Student: The target is a reverse transcriptase-like protein from Lacticaseibacillus.

Target sequence: MLKLYTDAATKGNPGPSAAGLLIVDGAHTVERGLALGNMDNHSAEFAAAIAGLKLLVQLGYAGQNVTLISDSQVLIDALGNGYSKHHPAALDQLQTLADAFPMLIPTWQNDHRNKGAHTLALRKLAEIEREDG

Starting minibinder: MDRFEEYAALYRLQSRPYIRAARFAENNLSPETARRVRRRARRRFLRFLRSLAREIRRELRRQ

A model of the two together, with the target as the first chain:
């Protein structure tokens, strides 16, 4: 089953934010970092997951089963419950993107198991700060 | 794990999100909001069941 790891890094809260995206397709991996703009840390986690699902569609993985892995309990709870009090628009966008996949399984894992995505997010954030300097 | 055990494991994994969303909605949300949440959860679960049925049909044709 295809695995998508997402994480976000934010400087300040709110502040400049970046996503780290790691796709594992058997022995094949895809790594991406991207800018998210300014937002709070929880909003950044939702934005990173949205970017991750968009990347899967762009790469032609629509129609496949996906495990979405994050260390954000707020994100995973919202996906599991199908409801978010504080992030309803982001959740709606995630649920719409999830319709491209027959099965999307949101899975919480601690930060030790999400190091790849975390590193990608931090690296992109450092790039953003350098360019703004 | 054989193919049938694999399909059963997938069913269990996907039924948990449906049950979780339905239970959360019943316990925590207004009736109107709960209906919307349950309806979306049901639609996703039915889509999963159709996908699983396609996988099983594909496997039976290989045998």
């Amino acid at each position: 089953m295809l695995k998508l790891y997402t994480d976000a890094a934010t400087k300040g809260n709110p502040g400049p934010s970046a996503a780290g995206l790691l796709i594992v397709d058997g022995a094949h991996t895809v790594e991406r970092g991207l800018a998210l703009g300014n937002m709070d840390n929880h909003s950044a986690e939702f934005a990173a997951a949205i970017a991750g699902l968009k990347l899967l569609v762009q790469l032609g993985y629509a129609g496949q089963n996906v495990t979405l892995i994050s260390d954000s309990q707020v994100l995973i709870d919202a996906l599991g419950n199908g409801y978010s009090k504080h992030h309803p628009a982001a959740l709606d966008q995630l649920q719409t993107l999830a319709d491209a996949f027959p099965m999307l399984i949101p899975t919480w894992q601690n930060d030790h198991r999400n190091k790849g995505a975390h590193t990608l997010a931090l690296r992109k954030l450092a790039e953003i700060e350098r360019e703004d300097g | 794990m054989d193919r049938f055990e694999e399909y059963a494991a997938l069913y269990r994994l996907q039924s948990r999100p449906y049950i979780r969303a339905a239970r959360f909605a019943e316990n925590n949300l207004s009736p109107e909001t709960a209906r919307r949440v349950r309806r979306r959860a049901r639609r996703r679960f039915l889509r999963f069941l159709r996908s699983l049925a396609r996988e099983i049909r594909r496997e039976l044709r290989r045998q």

Every structure and binding outcome here is computed, and none is measured.

The first design changes the binder's Q to T at position 14 and A to P at position 21. Q14 grazes the target's M103, L104 and I105, and A21 its G80 and N81. Do we lose predicted affinity?

Tutor: Yes, it falls, and no reliable binding arrangement emerges. Proline may disrupt the first helix, though either edit could be responsible. We keep the starting design.

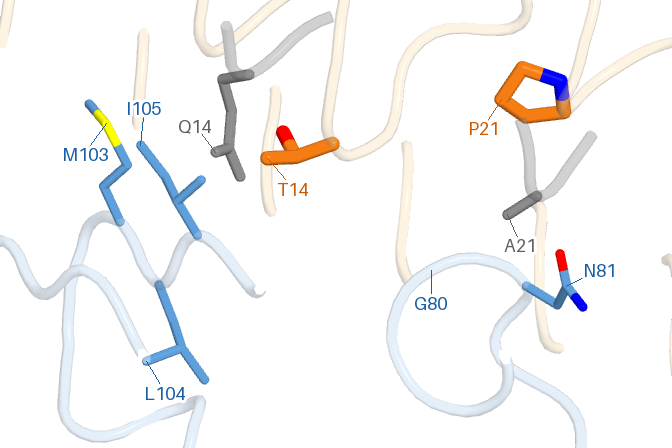
Q to T at position 14 and A to P at position 21, overlaid on the earlier pose (old side chains gray, new orange), with target G80, N81 and M103 to I105 in blue. Dashes in these pictures mark polar contacts in a single prediction; the description keeps to bonds found in a majority of the models.

Student: Next come R to Y at position 20, R to K at 40 and R to W at 44. On the target, R20 contacts D77, G80 and N81, R40 contacts D92, Q95 and T96, and R44 brushes L104. Is predicted binding tighter or looser?

Tutor: Looser, with no dependable pose. Tyrosine cannot replace R20's salt bridge to target D77, which may contribute.

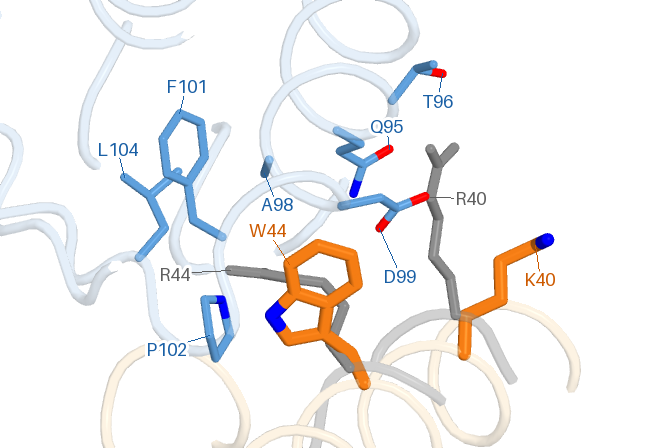
R to K at position 40 and R to W at 44, overlaid on the earlier pose near target Q95, T96, D99 and L104.

Student: Take L to I at positions 13 and 29, with R to Q at 40. The leucines lie against target I105 and Y83 respectively, and R40 salt-bridges target D92. Which ranks higher, this or the best design so far?

Tutor: The starting design is predicted to bind more strongly. The variant's placement is uncertain; lost charge or altered side-chain branching could explain it.

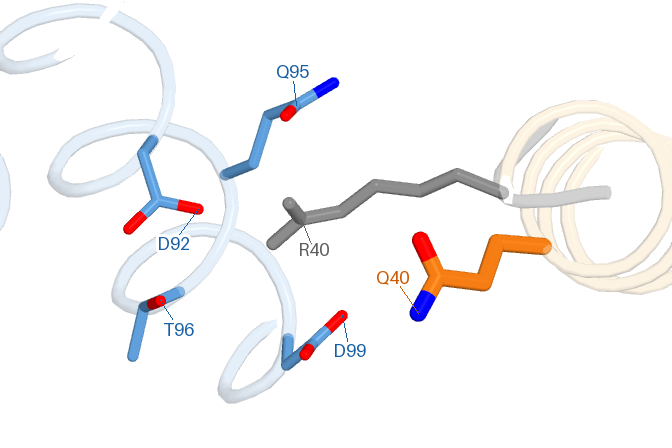
R to Q at position 40, with target D92, Q95 and T96.

Student: Consider R to A at position 43, R to Q at 44 and E to S at 55. R43 skims target D99, R44 skims L104, and E55 has no lasting contact. Would this mature affinity?

Tutor: No, predicted affinity erodes and the pose is unresolved. Such light contacts explain little, though positive charge near target D99 may help.

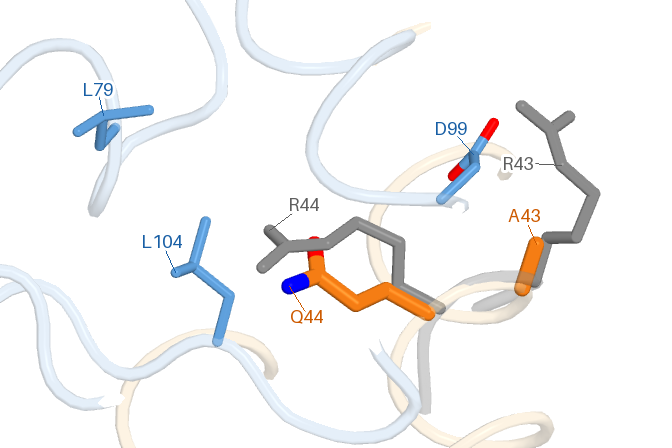
R to A at position 43 and R to Q at 44, overlaid on the earlier pose near target D99 and L104.

Student: Say whether A to Q at position 21 with T to D at 33 raises binding. A21 just reaches target G80 and N81, while T33 rests on Y83.

Tutor: It does, by a large predicted margin. Q21 hydrogen-bonds to the target backbone at L79 and G80 and lies along G80 to G82. D33 only grazes Y83, and binder L13 gains target M103. Glutamine's reach and amide probably suit this exposed backbone, although the edits aren't separated. Both carry forward into the best design so far.

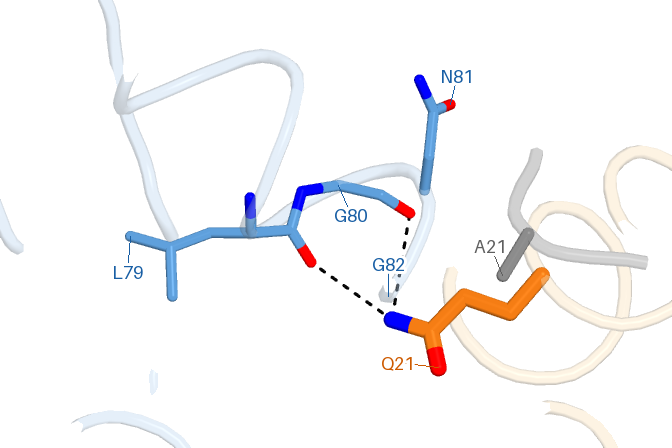
A to Q at position 21, with target L79 to G82.

Student: I need something at least that good. Does L to A at position 10 with R to P at 44 qualify? L10 touches target M103, and R44 now salt-bridges D99 and hydrogen-bonds to the backbone of A98 and F101.

Tutor: No, it is predicted to fall far short, without a credible pose. Proline cannot supply those bonds and likely distorts the second helix.

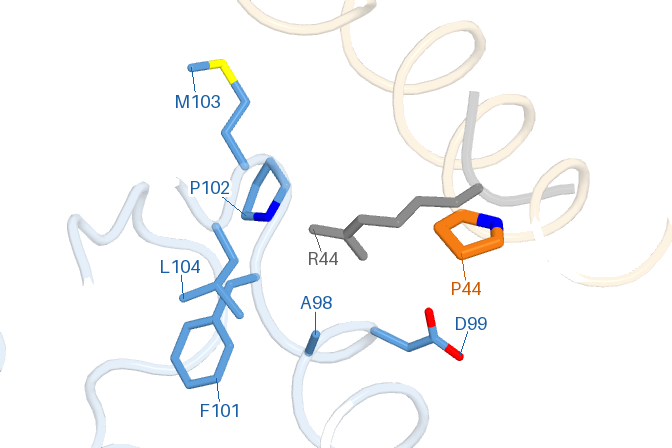
R to P at position 44, overlaid on the earlier pose near target A98, D99 and F101.

Student: If we make R to N at position 20 and F to E at 24, do we lose affinity? R20 meets target G80 and N81, and F24 covers N81 and Y83.

Tutor: Yes, predicted affinity drops sharply and docking becomes uncertain. Asparagine may be too short, and glutamate's charge seems a poor partner for the target's tyrosine ring.

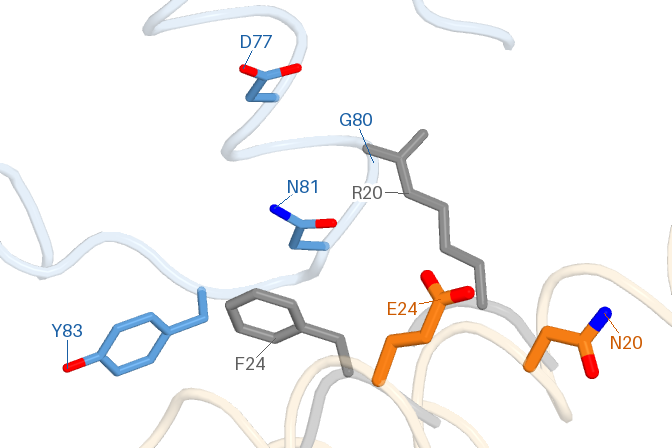
R to N at position 20 and F to E at 24, overlaid on the earlier pose near target D77, G80, N81 and Y83.

Student: Q21 bonds to the target backbone at L79 and G80, and L29 leans on Y83. Is Q to S at position 21 with L to F at 29 tighter or looser?

Tutor: Much looser in the prediction, with no settled pose. Serine probably lacks the reach, and phenylalanine may crowd the binder's loop.

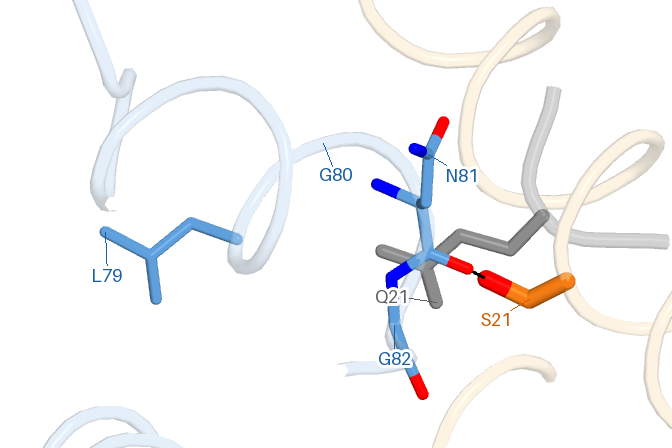
Q to S at position 21, with target L79 to G82.

Student: Rank L to D at position 10, P to L at 17 and E to S at 55 against the best design so far. L10 touches target M103; the others make no steady contact.

Tutor: The variant is predicted to be far stronger. D10 keeps M103 and hydrogen-bonds to target N65, while L17 nestles against target G80 and P106. S55 stays clear, and Q21 loses its bond to G80. Leucine plausibly fills a nonpolar gap and steadies the helix, but no edit is isolated. All three join the best design so far.

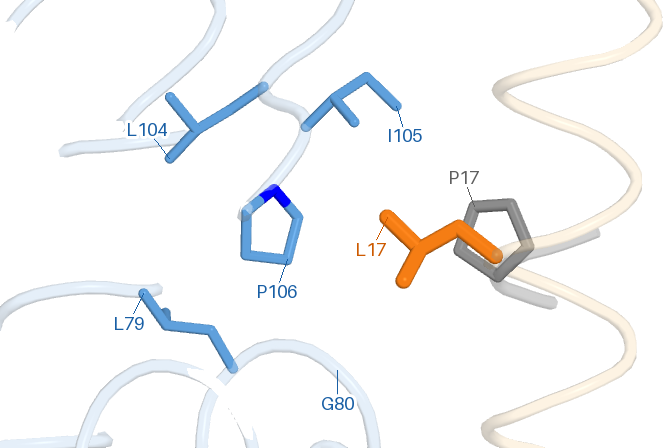
P to L at position 17, with target G80, I105 and P106.

Student: Would L to N at position 17 with F to Y at 24 mature affinity? L17 sits on target G80 and P106, and F24 on N81 and Y83.

Tutor: No, predicted affinity erodes badly. The binder shifts pose, with N17 lacking a steady partner and Y24 against target M1 and M103. Losing leucine's nonpolar surface may release the helix.

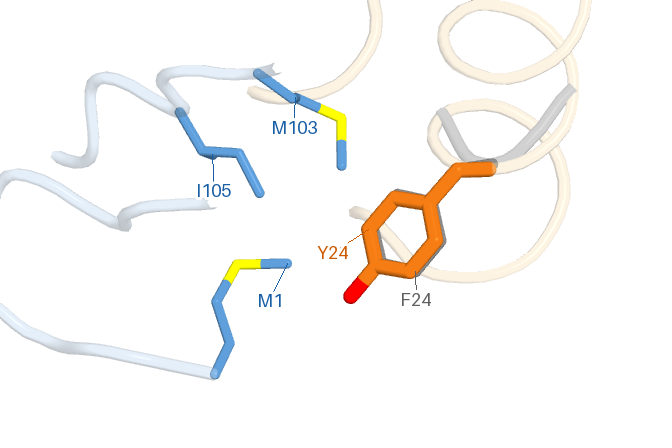
F to Y at position 24, with the old binder overlaid on the new pose near target M1, M103 and I105.

Student: Say whether R to D at position 36 with F to L at 48 raises binding. R36 brushes target Y83, and F48 presses on M103.

Tutor: It doesn't; predicted binding declines. D36 has no stable contact, L48 touches target P102 and M103, and Q21 regains its G80 bond. These contacts don't readily explain the loss.

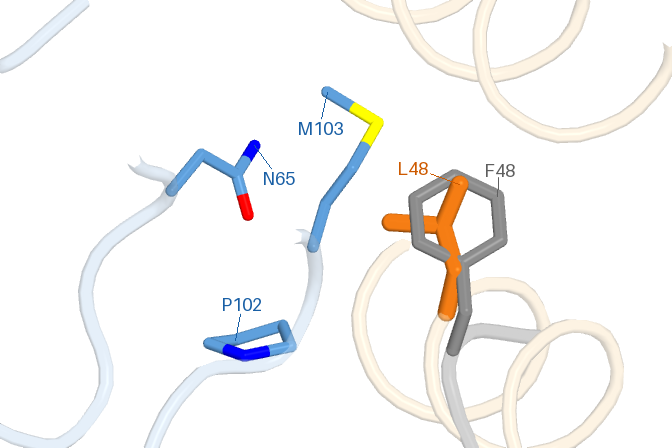
F to L at position 48, with target P102 and M103.

Student: Does F to Y at position 24 with R to H at 40 at least equal the best design so far? F24 covers target N81 and Y83; R40 salt-bridges D92 and hydrogen-bonds to Q95.

Tutor: Yes, it roughly matches in prediction, though it isn't adopted. Y24 keeps both partners, while H40 simply rests against target Q95. So the D92 salt bridge looks dispensable here, and asparagine at 17 becomes the likelier cause of the earlier pose shift.

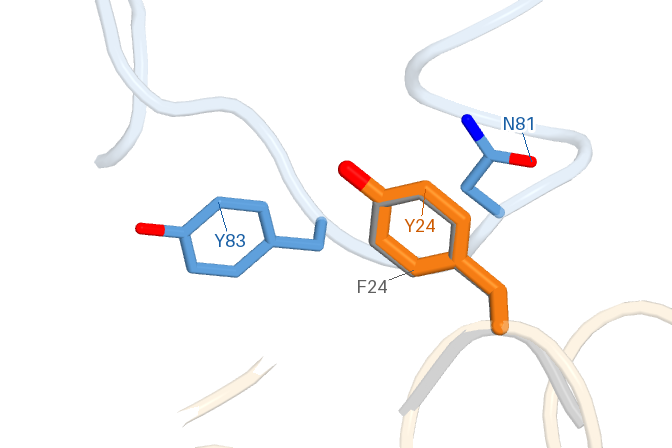
F to Y at position 24, with target N81 and Y83.

Student: With L to Y at position 29 and R to Q at 40, do we lose affinity? L29 adjoins target Y83, and R40 engages D92 and Q95.

Tutor: Yes, heavily, in a prediction with no trustworthy pose. Since histidine is tolerated at 40, lost charge seems insufficient; the loop may need leucine's shape.

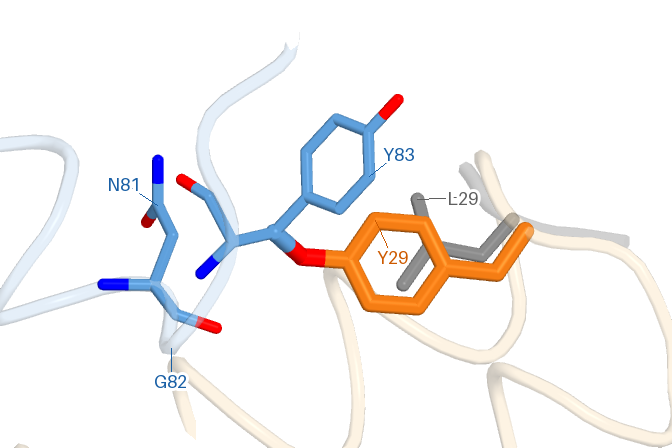
L to Y at position 29, with target N81, G82 and Y83.

Student: Is L to Y at position 17 with Q to T at 21 tighter or looser? L17 touches target G80 and P106; Q21 bonds to L79's backbone and contacts N81 and G82.

Tutor: Looser, as modelled. Y17 trades target G80 for I105 and adds a backbone bond to P106. T21 bonds to G80 and keeps N81 but loses L79 and G82, while R40 gains a bond to T96. The new bonds apparently don't repay the original fit.

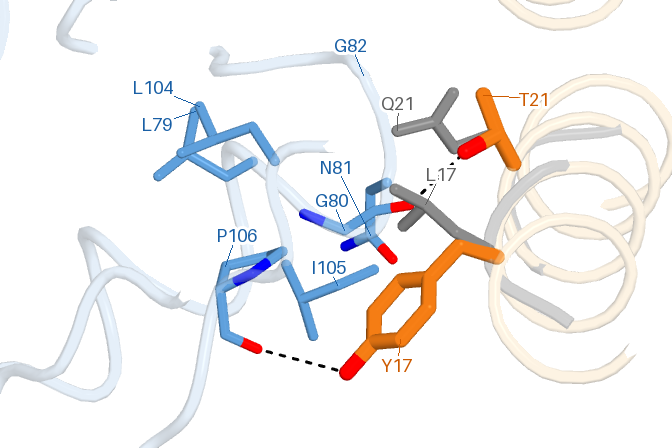
L to Y at position 17 and Q to T at 21, with target L79 to G82, I105 and P106.

Student: Rank L to Y at position 17, V to A at 37 and R to K at 47. L17 meets target G80 and P106, V37 meets G82 and Y83, and R47 salt-bridges D99.

Tutor: The best design so far is predicted to be much stronger. The variant finds no convincing pose; tyrosine may fit poorly, and alanine may leave a gap.

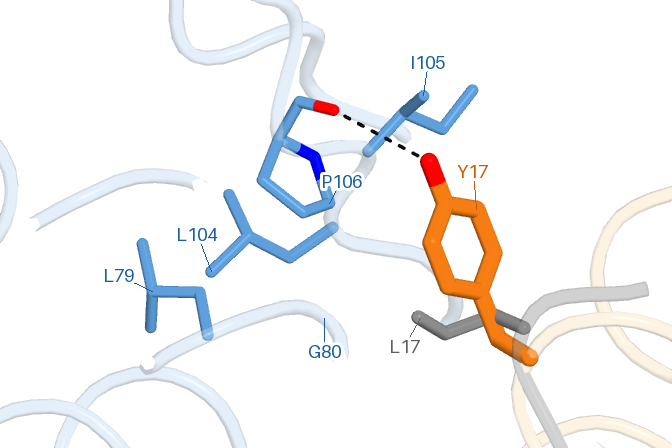
L to Y at position 17, with target G80, I105 and P106.

Student: Would R to W at position 20, R to M at 40 and R to E at 44 mature affinity? Those arginines pair with target D77, D92 and D99 respectively.

Tutor: No, predicted affinity erodes severely, leaving the pose in doubt. None of the replacements can form those salt bridges, and E44 probably repels D99.

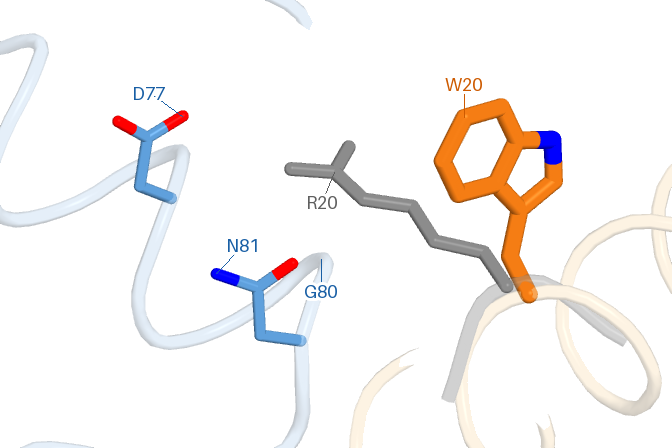
R to W at position 20, overlaid on the earlier pose near target D77, G80 and N81.

Student: Say whether D to Y at position 33, R to T at 44 and R to H at 47 raise binding. D33 skims target Y83, both arginines pair with D99, and R44 also bonds to A98 and F101.

Tutor: They don't; predicted binding falls steeply, with no clear pose. Threonine is probably too short to reach the target backbone, and D99 loses its charged partners.

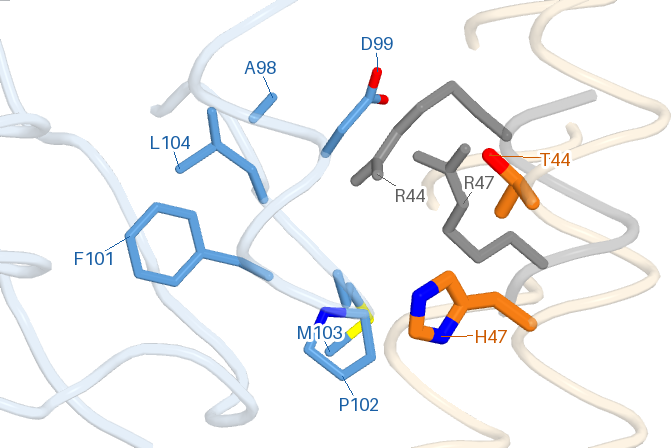
R to T at position 44 and R to H at 47, overlaid on the earlier pose near target A98, D99, F101 and P102.

Student: Do D to Q at position 10, Q to M at 14 and R to H at 47 at least equal the best design so far? D10 bonds to target N65, D10 and Q14 touch M103, and R47 pairs with D99.

Tutor: Yes, predicted binding is about level, so we keep what we have. Q10 retains only target M103, M14 touches M103 and I105, H47 moves to P102, and binder F48 also gains P102. The lost bonds may be minor, or offset by the added packing.

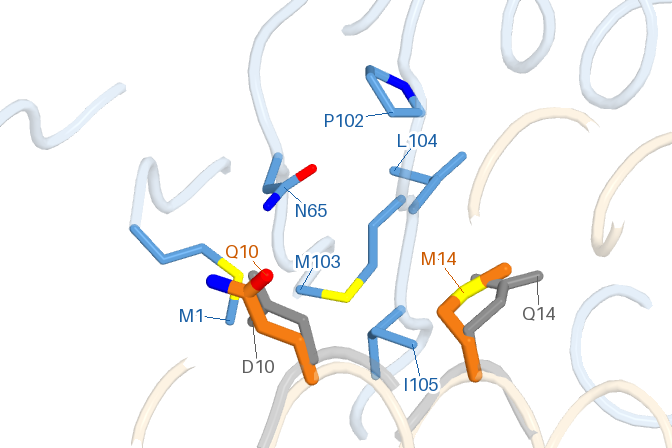
D to Q at position 10 and Q to M at 14, with target N65, M103 and I105.

Student: Which design is best overall, and what does this target want?

Tutor: It carries D10, L17, Q21, D33 and S55, and is predicted to bind far better than the start, with a confident interface.

Final sequence: MDRFEEYAADYRLQSRLYIRQARFAENNLSPEDARRVRRRARRRFLRFLRSLARSIRRELRRQ

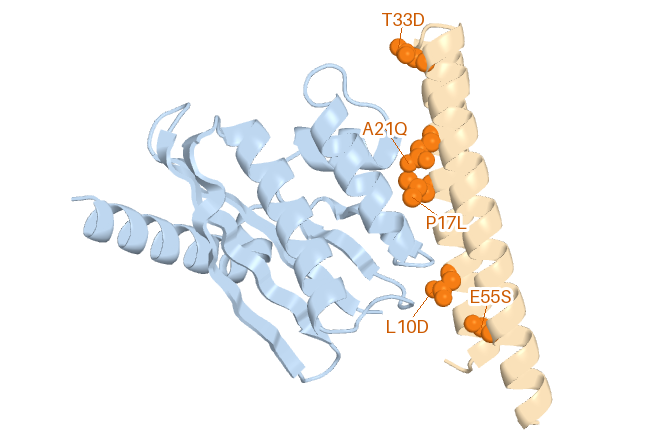
The final complex, with the target pale blue, the binder pale orange and side chains changed from the start as orange spheres.

Tutor: Edits always come in groups, so single-position preferences are inferences. On the binder's first helix, the predictions favor leucine at 17 against target G80 and P106, arginine at 20 toward D77, glutamine at 21 for the backbone around L79, and phenylalanine or tyrosine at 24 over N81 and Y83. Binder L29 and V37 add nonpolar cover at target Y83, as L13 and F48 do at I105 and M103.

On the second helix, they favor arginine at 44, reaching target D99 and the backbone of A98 and F101; every design replacing it fares worse. Binder positions 10, 14, 40 and 47 look more forgiving. The predictions argue against introducing helix prolines, replacing leucine at 17 or 29, shortening the side chain at 21, and placing acidic residues at 24 or 44.